Interviewer: The target is a bacterial DUF5659 domain-containing protein, with this sequence: MKSIKQVLKNFNPVEDKYISRDFQAFGIWLAEEMEDYKNRGMWIRLAKINHRSILEKCLSFVKDSNADNKIALFLWKLKQLKTENAKTSDKDNKK

The starting minibinder is: QPPYFDSIGEFMLYLMEDDGGEPVEFDEELFEFFQIAFKPKYEDEVSKRLNKALKNLPKDASKKEVVKVWKKVVLEVKKENQ

The predicted pose of the binder on its target:
């Protein structure tokens, strides 16, 4: 497994503010871990709009599975986790 | 301008996106359709038929209507390749 540091070394670390946001490097790293580099634009977008911790949970879940369709499982798990956060807020039966 | 998607993953993200319309409920049934569609033997044909079918929808078609089209496309491709 390649580290975030290794991914950052492979890209020219420019001083441009837009590149310093980490989400591009993390998104590319996710695309490689998912063996889906051709769709790296999607993975970068996911890294931009989601907290890293939730995406790492999805990655871990997928890696522990025997699913043939890891991309679908990742995206579904991501939606499930986001729904659980909203459900917890809505299920606030105040005591 | 009808929606167009480069891949099944981009389409799945579109359904997950909060654009102010009615949210799409990702239940087990919808997940099963995506699991089928991501299989290599179905993926290209499903993507092609999805984009073609979406051209026939009104520009203001709801995501719920889009999901109906999606499910129909996936079932047709699966049936034809069994």
């Amino acid at each position: 497994m390649k580290s975030i540091k290794q991914v950052l070394k492979n890209f020219n670390p420019v001083e441009d503010k837009y590149i310093s946001r980490d989400f591009q490097a993390f998104g590319i790293w996710l695309a490689e871990e998912m063996e889906d580099y051709k769709n790296r634009g999607m993975w970068i977008r996911l890294a931009k709009i989601n907290h890293r911790s939730i995406l790492e949970k999805c990655l871990s879940f997928v890696k522990d599975s025997n699913a043939d369709n890891k991309i679908a499982l990742f995206l579904w798990k991501l939606k499930q986790l986001k729904t659980e956060n909203a459900k917890t807020s809505d299920k606030d039966n105040k005591k | 301008q009808p929606p167009y998607f480069d891949s099944i993953g981009e389409f799945m993200l579109y359904l997950m996106e909060d654009d102010g319309g009615e949210p799409v409920e990702f239940d087990e049934e919808l997940f099963e359709f995506f699991q089928i569609a991501f299989k290599p033997k179905y993926e290209d044909e499903v993507s092609k038929r999805l984009n073609k079918a979406l051209k026939n929808l009104p520009k203001d078609a709801s995501k719920k209507e889009v999901v109906k089209v999606w499910k129909k496309v996936v079932l047709e491709v699966k049936k034809e390749n069994q």

All structures and outcomes here are computed predictions, not measurements.

The first round is F38->Q in the binder. What does it do to affinity for the target?

Designer: It lowers predicted affinity. An aromatic ring in the binder's second helix becomes a polar amide. Neither version is placed reliably on the target, so contacts can't explain the loss. The starting design stays.

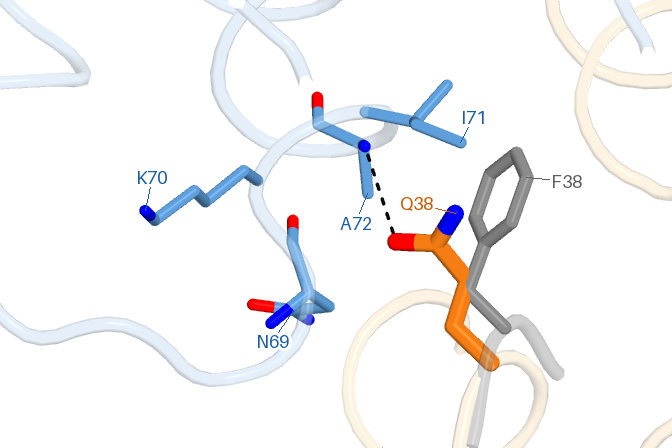
Binder change F38->Q near target N69, I71 and A72, with the old side chain gray, the new one orange and target residues blue. These views use one predicted model apiece and draw its polar contacts as dashes; the discussion ignores those that don't recur across predictions.

Interviewer: In the model, does E10->K/L13->M tighten or loosen the complex?

Designer: It loosens the modelled complex. In the binder's first helix, a negative charge turns positive and a branched hydrophobic side chain becomes a flexible one. With no trustworthy binding geometry, I can't say which matters.

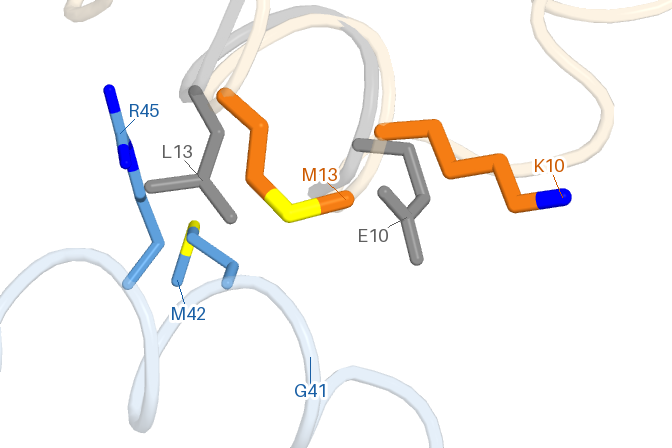
Binder changes L13->M and E10->K with target G41, M42 and R45.

Interviewer: How would you describe the impact of F31->Q on binding?

Designer: Negative, according to the prediction. The binder's second helix gives up a large hydrophobic ring for a polar group. That may remove useful nonpolar surface, but the docking is too uncertain to tell.

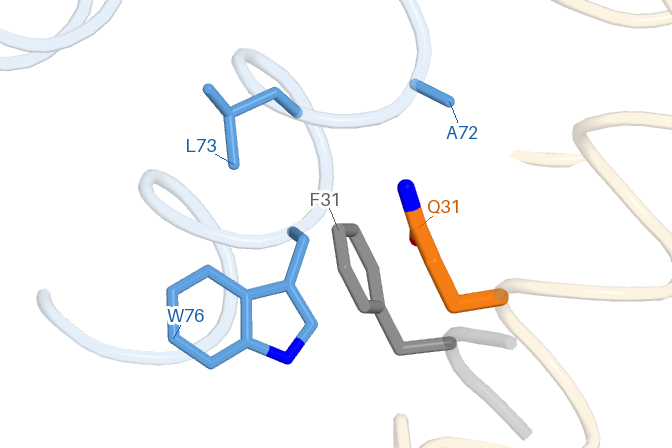
Binder change F31->Q with target A72, L73 and W76.

Interviewer: What does M16->Q/F38->L do to affinity?

Designer: Predicted affinity falls. The binder's first helix becomes more polar at 16, while position 38 stays hydrophobic but shrinks. There are still no dependable contacts to compare.

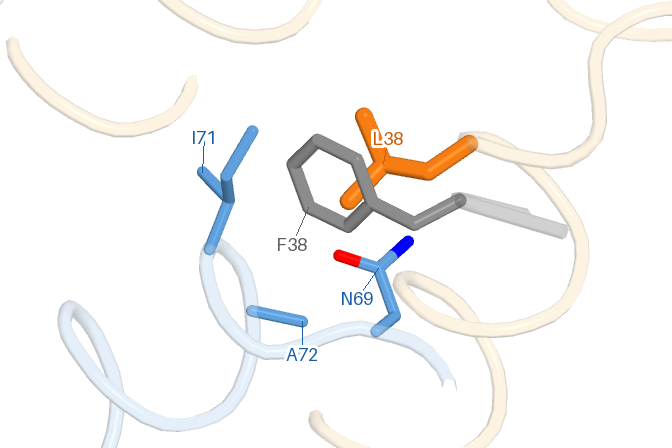
Binder change F38->L with target N69, I71 and A72.

Interviewer: Does L13->F/D27->T/F31->A/F38->H make the complex tighter or looser?

Designer: Looser, in the model. The binder gains bulk in its first helix, loses a loop charge, and trades two second-helix phenylalanines for a small side chain and a more polar ring. No clear binding arrangement emerges, and the starting sequence remains the best design so far.

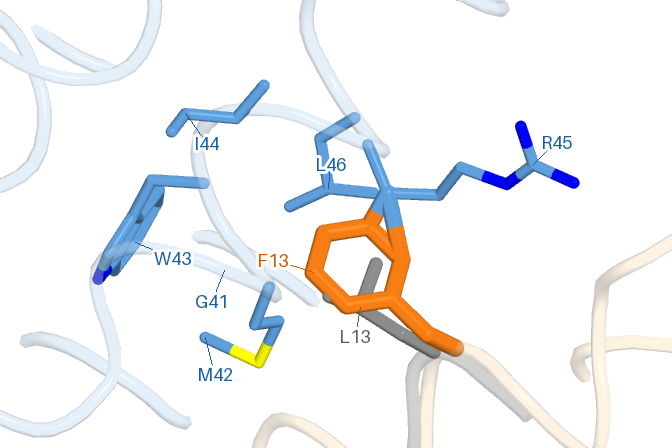
Binder change L13->F with target M42, W43, R45 and L46.

Interviewer: What is the impact of E10->D/M12->Q?

Designer: Strongly positive for predicted binding, and the binder now has a well-defined place on the target. Both changes are in its first helix. D10 rests against target M42 and forms a salt bridge with target R45. Q12 lies against target A72 and L75 and hydrogen-bonds to the backbone of A72.

Aspartate keeps the negative charge on a shorter arm, while glutamine is roughly methionine's size but offers an amide for hydrogen bonding. Those directional interactions plausibly help fix the helix in place, though neither change can take the credit alone. Both carry forward.

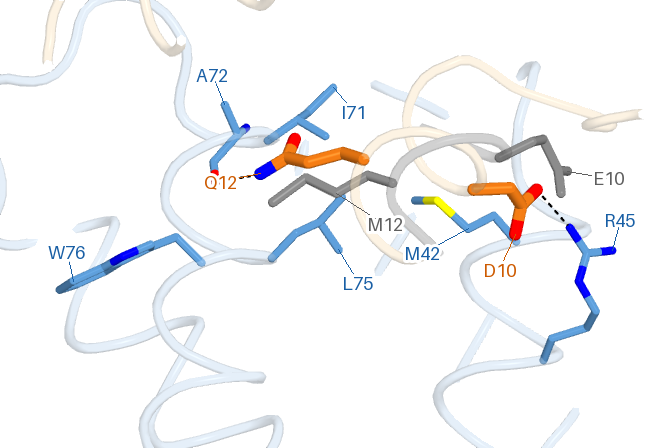
Binder changes M12->Q and E10->D with target M42, R45, A72 and L75.

Interviewer: On that new background, what does D10->M/L13->V/M16->R/F31->Y do to affinity?

Designer: It sharply lowers predicted affinity, and the placement becomes unreliable. Methionine can't replace binder D10's salt bridge. The other changes disturb a largely hydrophobic patch, where binder L13 meets target L75, binder M16 meets target L75, W76 and K79, and binder F31 meets target A72 and W76. Any of them could contribute.

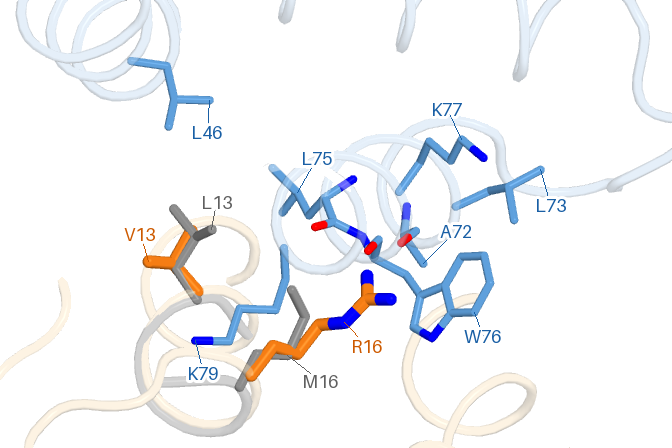
Binder changes M16->R and L13->V with target L46, L75, W76 and K79.

Interviewer: Does D10->N/F31->Y/F38->M/D44->E tighten or loosen things?

Designer: It greatly loosens the modelled complex, leaving no convincing fit. Asparagine resembles D10 in shape but lacks the charge that pairs with target R45. Binder F31 gains a hydroxyl, F38 loses the ring lying against target N69, I71 and A72, and the third helix's D44, which pairs with target K38, gets longer. The missing charge is one suspect among several.

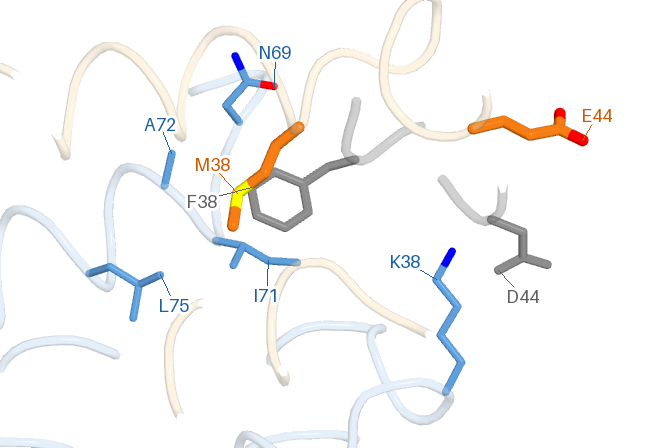
Binder changes F38->M and D44->E with target K38, N69, I71 and A72.

Interviewer: How would you describe the effect of Q35->L/F38->I?

Designer: Very negative for predicted binding. In the best design so far, both second-helix residues touch target N69. Leucine removes a polar group beside that loop residue, and isoleucine replaces a flat ring with a side chain branched close to the backbone. Either might spoil the fit, and the variant has no settled position.

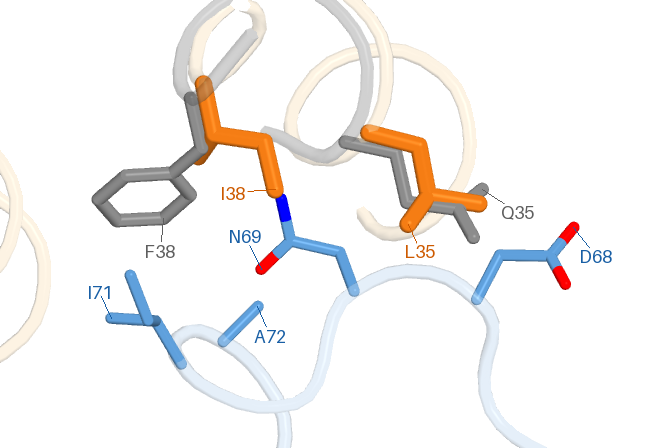
Binder changes F38->I and Q35->L with target N69, I71 and A72.

Interviewer: What happens to affinity with G9->D/M16->Y?

Designer: It drops steeply in the prediction, and the docking becomes uncertain. Binder G9, in the first helix, only grazes target M42 and L75, so aspartate would bring bulk and charge toward hydrophobic neighbours. A rigid tyrosine may also be unable to follow the surface that flexible M16 covers.

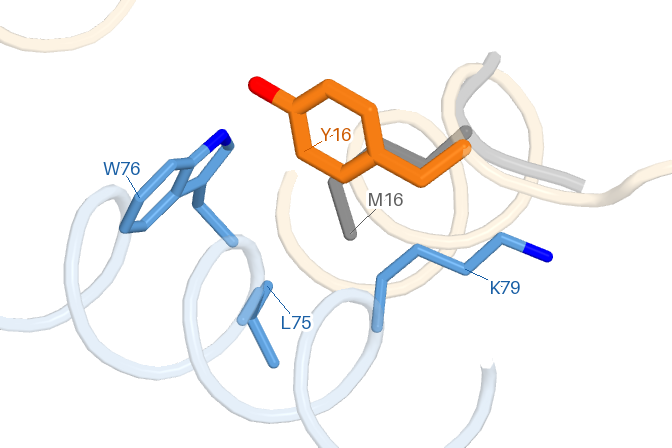
Binder change M16->Y with target L75, W76 and K79.

Interviewer: Is the complex tighter or looser with G9->Q/D10->E/Q12->M/Q35->A?

Designer: Much looser, as modelled, with no reliable arrangement. Binder positions 10 and 12 revert to their starting residues, removing the amide that bonds to target A72. That reversal could be enough, but position 9 also grows and position 35 shrinks beside target N69.

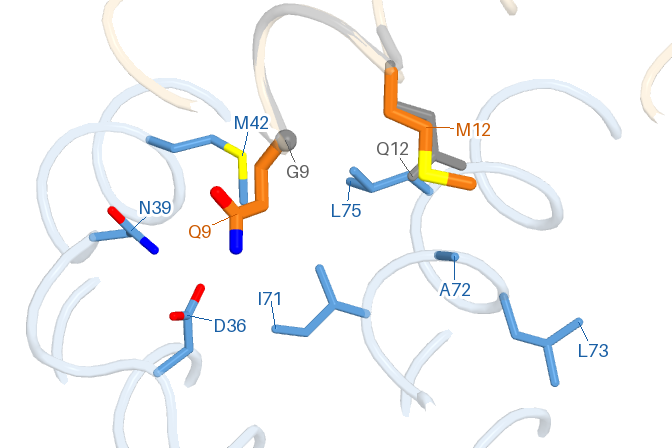
Binder changes Q12->M and G9->Q with target M42, A72 and L75.

Interviewer: What impact does Q12->S/E17->R/F34->M/F38->N have?

Designer: A large negative one on predicted binding, and the placement is lost. Serine may be too short to make Q12's hydrogen bond, and asparagine removes F38's hydrophobic face. Binder E17, in a loop, and F34, in the second helix, only brush target K79 and A72 respectively, though arginine would put a positive charge near that lysine.

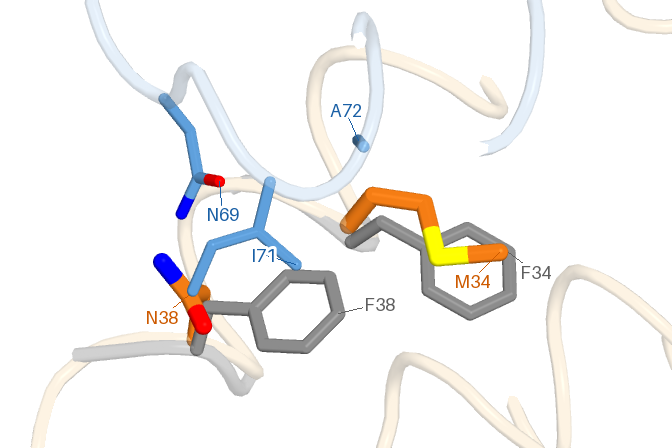
Binder changes F38->N and F34->M with target N69, I71 and A72.

Interviewer: What does M16->R alone do to affinity?

Designer: It greatly lowers predicted affinity, and this single change is enough to unsettle the docking. Binder M16 nestles against target L75, W76 and K79. Arginine would bring a positive charge onto a mostly hydrophobic surface beside a lysine, which probably costs both lost hydration and repulsion. The best design so far still carries only E10->D/M12->Q.

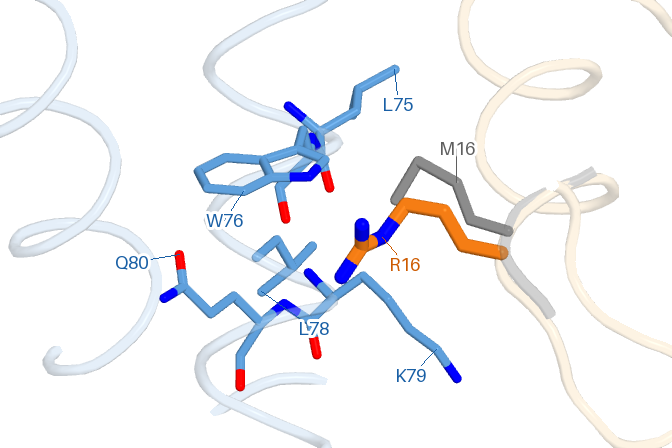
Binder change M16->R with target L75, W76 and K79.

Interviewer: Does F38->Y tighten or loosen the complex?

Designer: It tightens the modelled complex. Tyrosine keeps a ring against target I71 and A72, though the contact with N69 goes. Elsewhere, binder L13 gains contacts with target M42 and L46, while binder E43 stops leaning on target K38. No hydrogen bond appears for the new hydroxyl, so the benefit may come from a shift that seats the first helix better. Y38 carries forward.

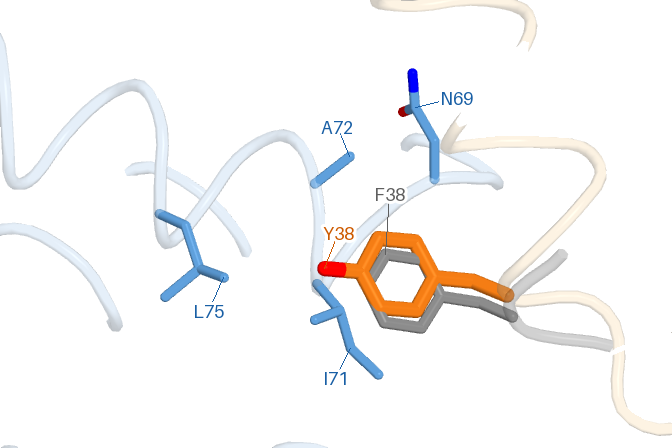
Binder change F38->Y with target N69, I71, A72 and L75.

Interviewer: How would you describe the impact of D6->P/Y38->M?

Designer: Strongly negative for predicted binding, with no dependable fit. Binder D6 sits in a loop and has no consistent target contact, so its contacts offer no explanation. Proline might constrain the backbone leading into the first helix, while methionine removes the ring against target I71 and A72. This round can't separate the two.

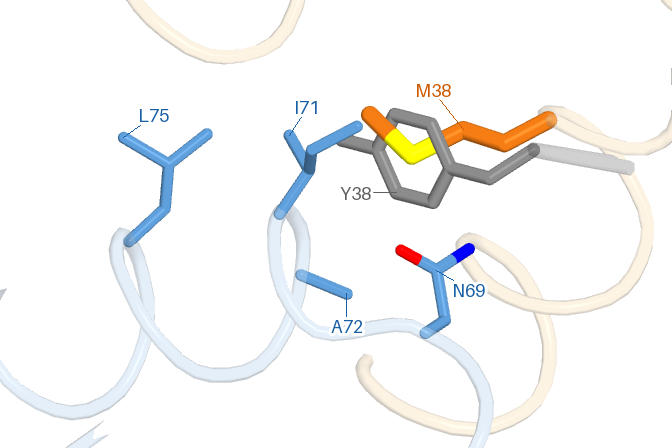
Binder change Y38->M with target N69, I71, A72 and L75.

Interviewer: What does M16->Y/Y38->E do to affinity?

Designer: Predicted affinity falls a long way, and the binder loses its defined position. Its M16 lies against target L75, W76 and K79, with a backbone hydrogen bond to K79, and tyrosine may crowd that site. Glutamate at 38 would set a charge against nonpolar target I71 and A72.

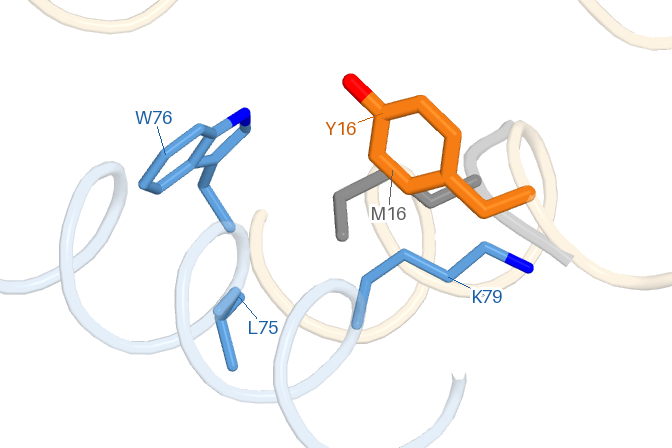
Binder change M16->Y with target L75, W76 and K79.

Interviewer: Does D10->E/D44->K tighten or loosen the complex?

Designer: It loosens the modelled complex considerably. Binder E10 still touches target M42 and pairs with R45, as aspartate does. At binder position 44, however, the salt bridge to target K38 disappears, and lysine finds no steady partner. The charge reversal looks the likelier cause, although the longer acid at 10 could also cost something.

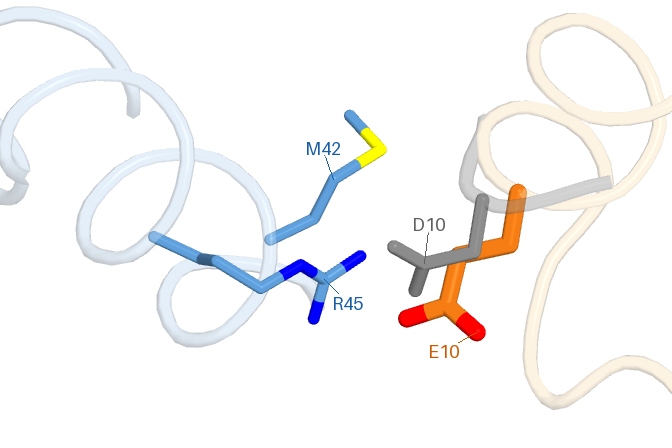
Binder change D10->E with target M42 and R45.

Interviewer: What is the impact of P3->F/F31->M/Q35->A/Y38->M?

Designer: Positive for predicted binding, so all four changes are kept. On the binder's second helix, M31 retains contact with target A72 and W76 but loses L73, A35 still touches target N69, and M38 reaches target N69 as well as I71 and A72. Binder position 3, in a loop, has no steady target contact before or after. Elsewhere, binder D6 gains a salt bridge with target R45.

Smaller or more flexible side chains may let the binder settle differently, but no single change is isolated. M38 and A35 both appear in earlier losing combinations, so either their value depends on their neighbours or other changes drive those losses.

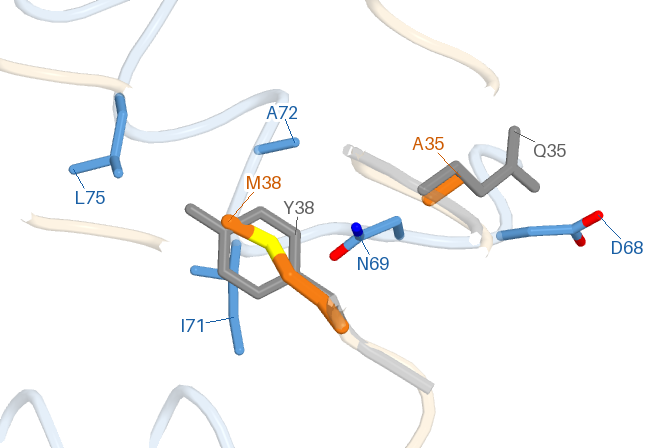
Binder changes Y38->M and Q35->A with target N69, I71 and A72.

Interviewer: Which design is best overall?

Designer: That one, which is predicted to bind far better than the start and has a confidently modelled interface. It carries P3->F/E10->D/M12->Q/F31->M/Q35->A/F38->M.

Its sequence is: QPFYFDSIGDFQLYLMEDDGGEPVEFDEELMEFFAIAMKPKYEDEVSKRLNKALKNLPKDASKKEVVKVWKKVVLEVKKENQ

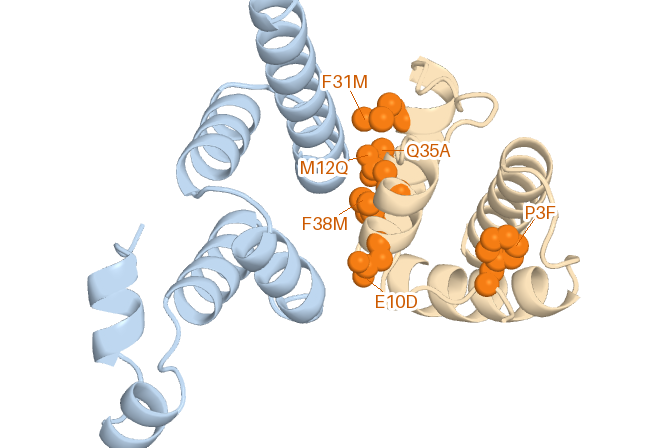
The whole final complex, with the target pale blue, the binder pale orange and side chains that differ from the start as orange spheres.

Interviewer: So what does this target want from a binder?

Designer: The predictions favor a hydrophobic centre with acidic residues around it. On the binder's first helix, L13 covers target M42, L46 and L75, and flexible M16 covers target L75, W76 and K79. Beside them, binder Q12 supplies an amide for the backbone of target A72.

On the second helix, the favored combination is methionine at 31, facing target A72 and W76, a small alanine at 35, against target N69, and methionine at 38, over target N69, I71 and A72. With binder F31 and Q35 in place, tyrosine at 38 does better than phenylalanine.

The acids meet two positive sites: binder D6 and D10 pair with target R45, and binder E43 and D44 pair with target K38, although E43 also sits near the like charge of target D36.

The clearest thing to avoid is arginine at binder position 16, and glutamine at 31 or 38 fares worse in the starting design. Less certainly, because the evidence comes from combined changes, the predictions argue against tyrosine at 16, larger residues at 9, losing the amide at 12, a negative charge at 38, and removing the negative charge at 10 or 44.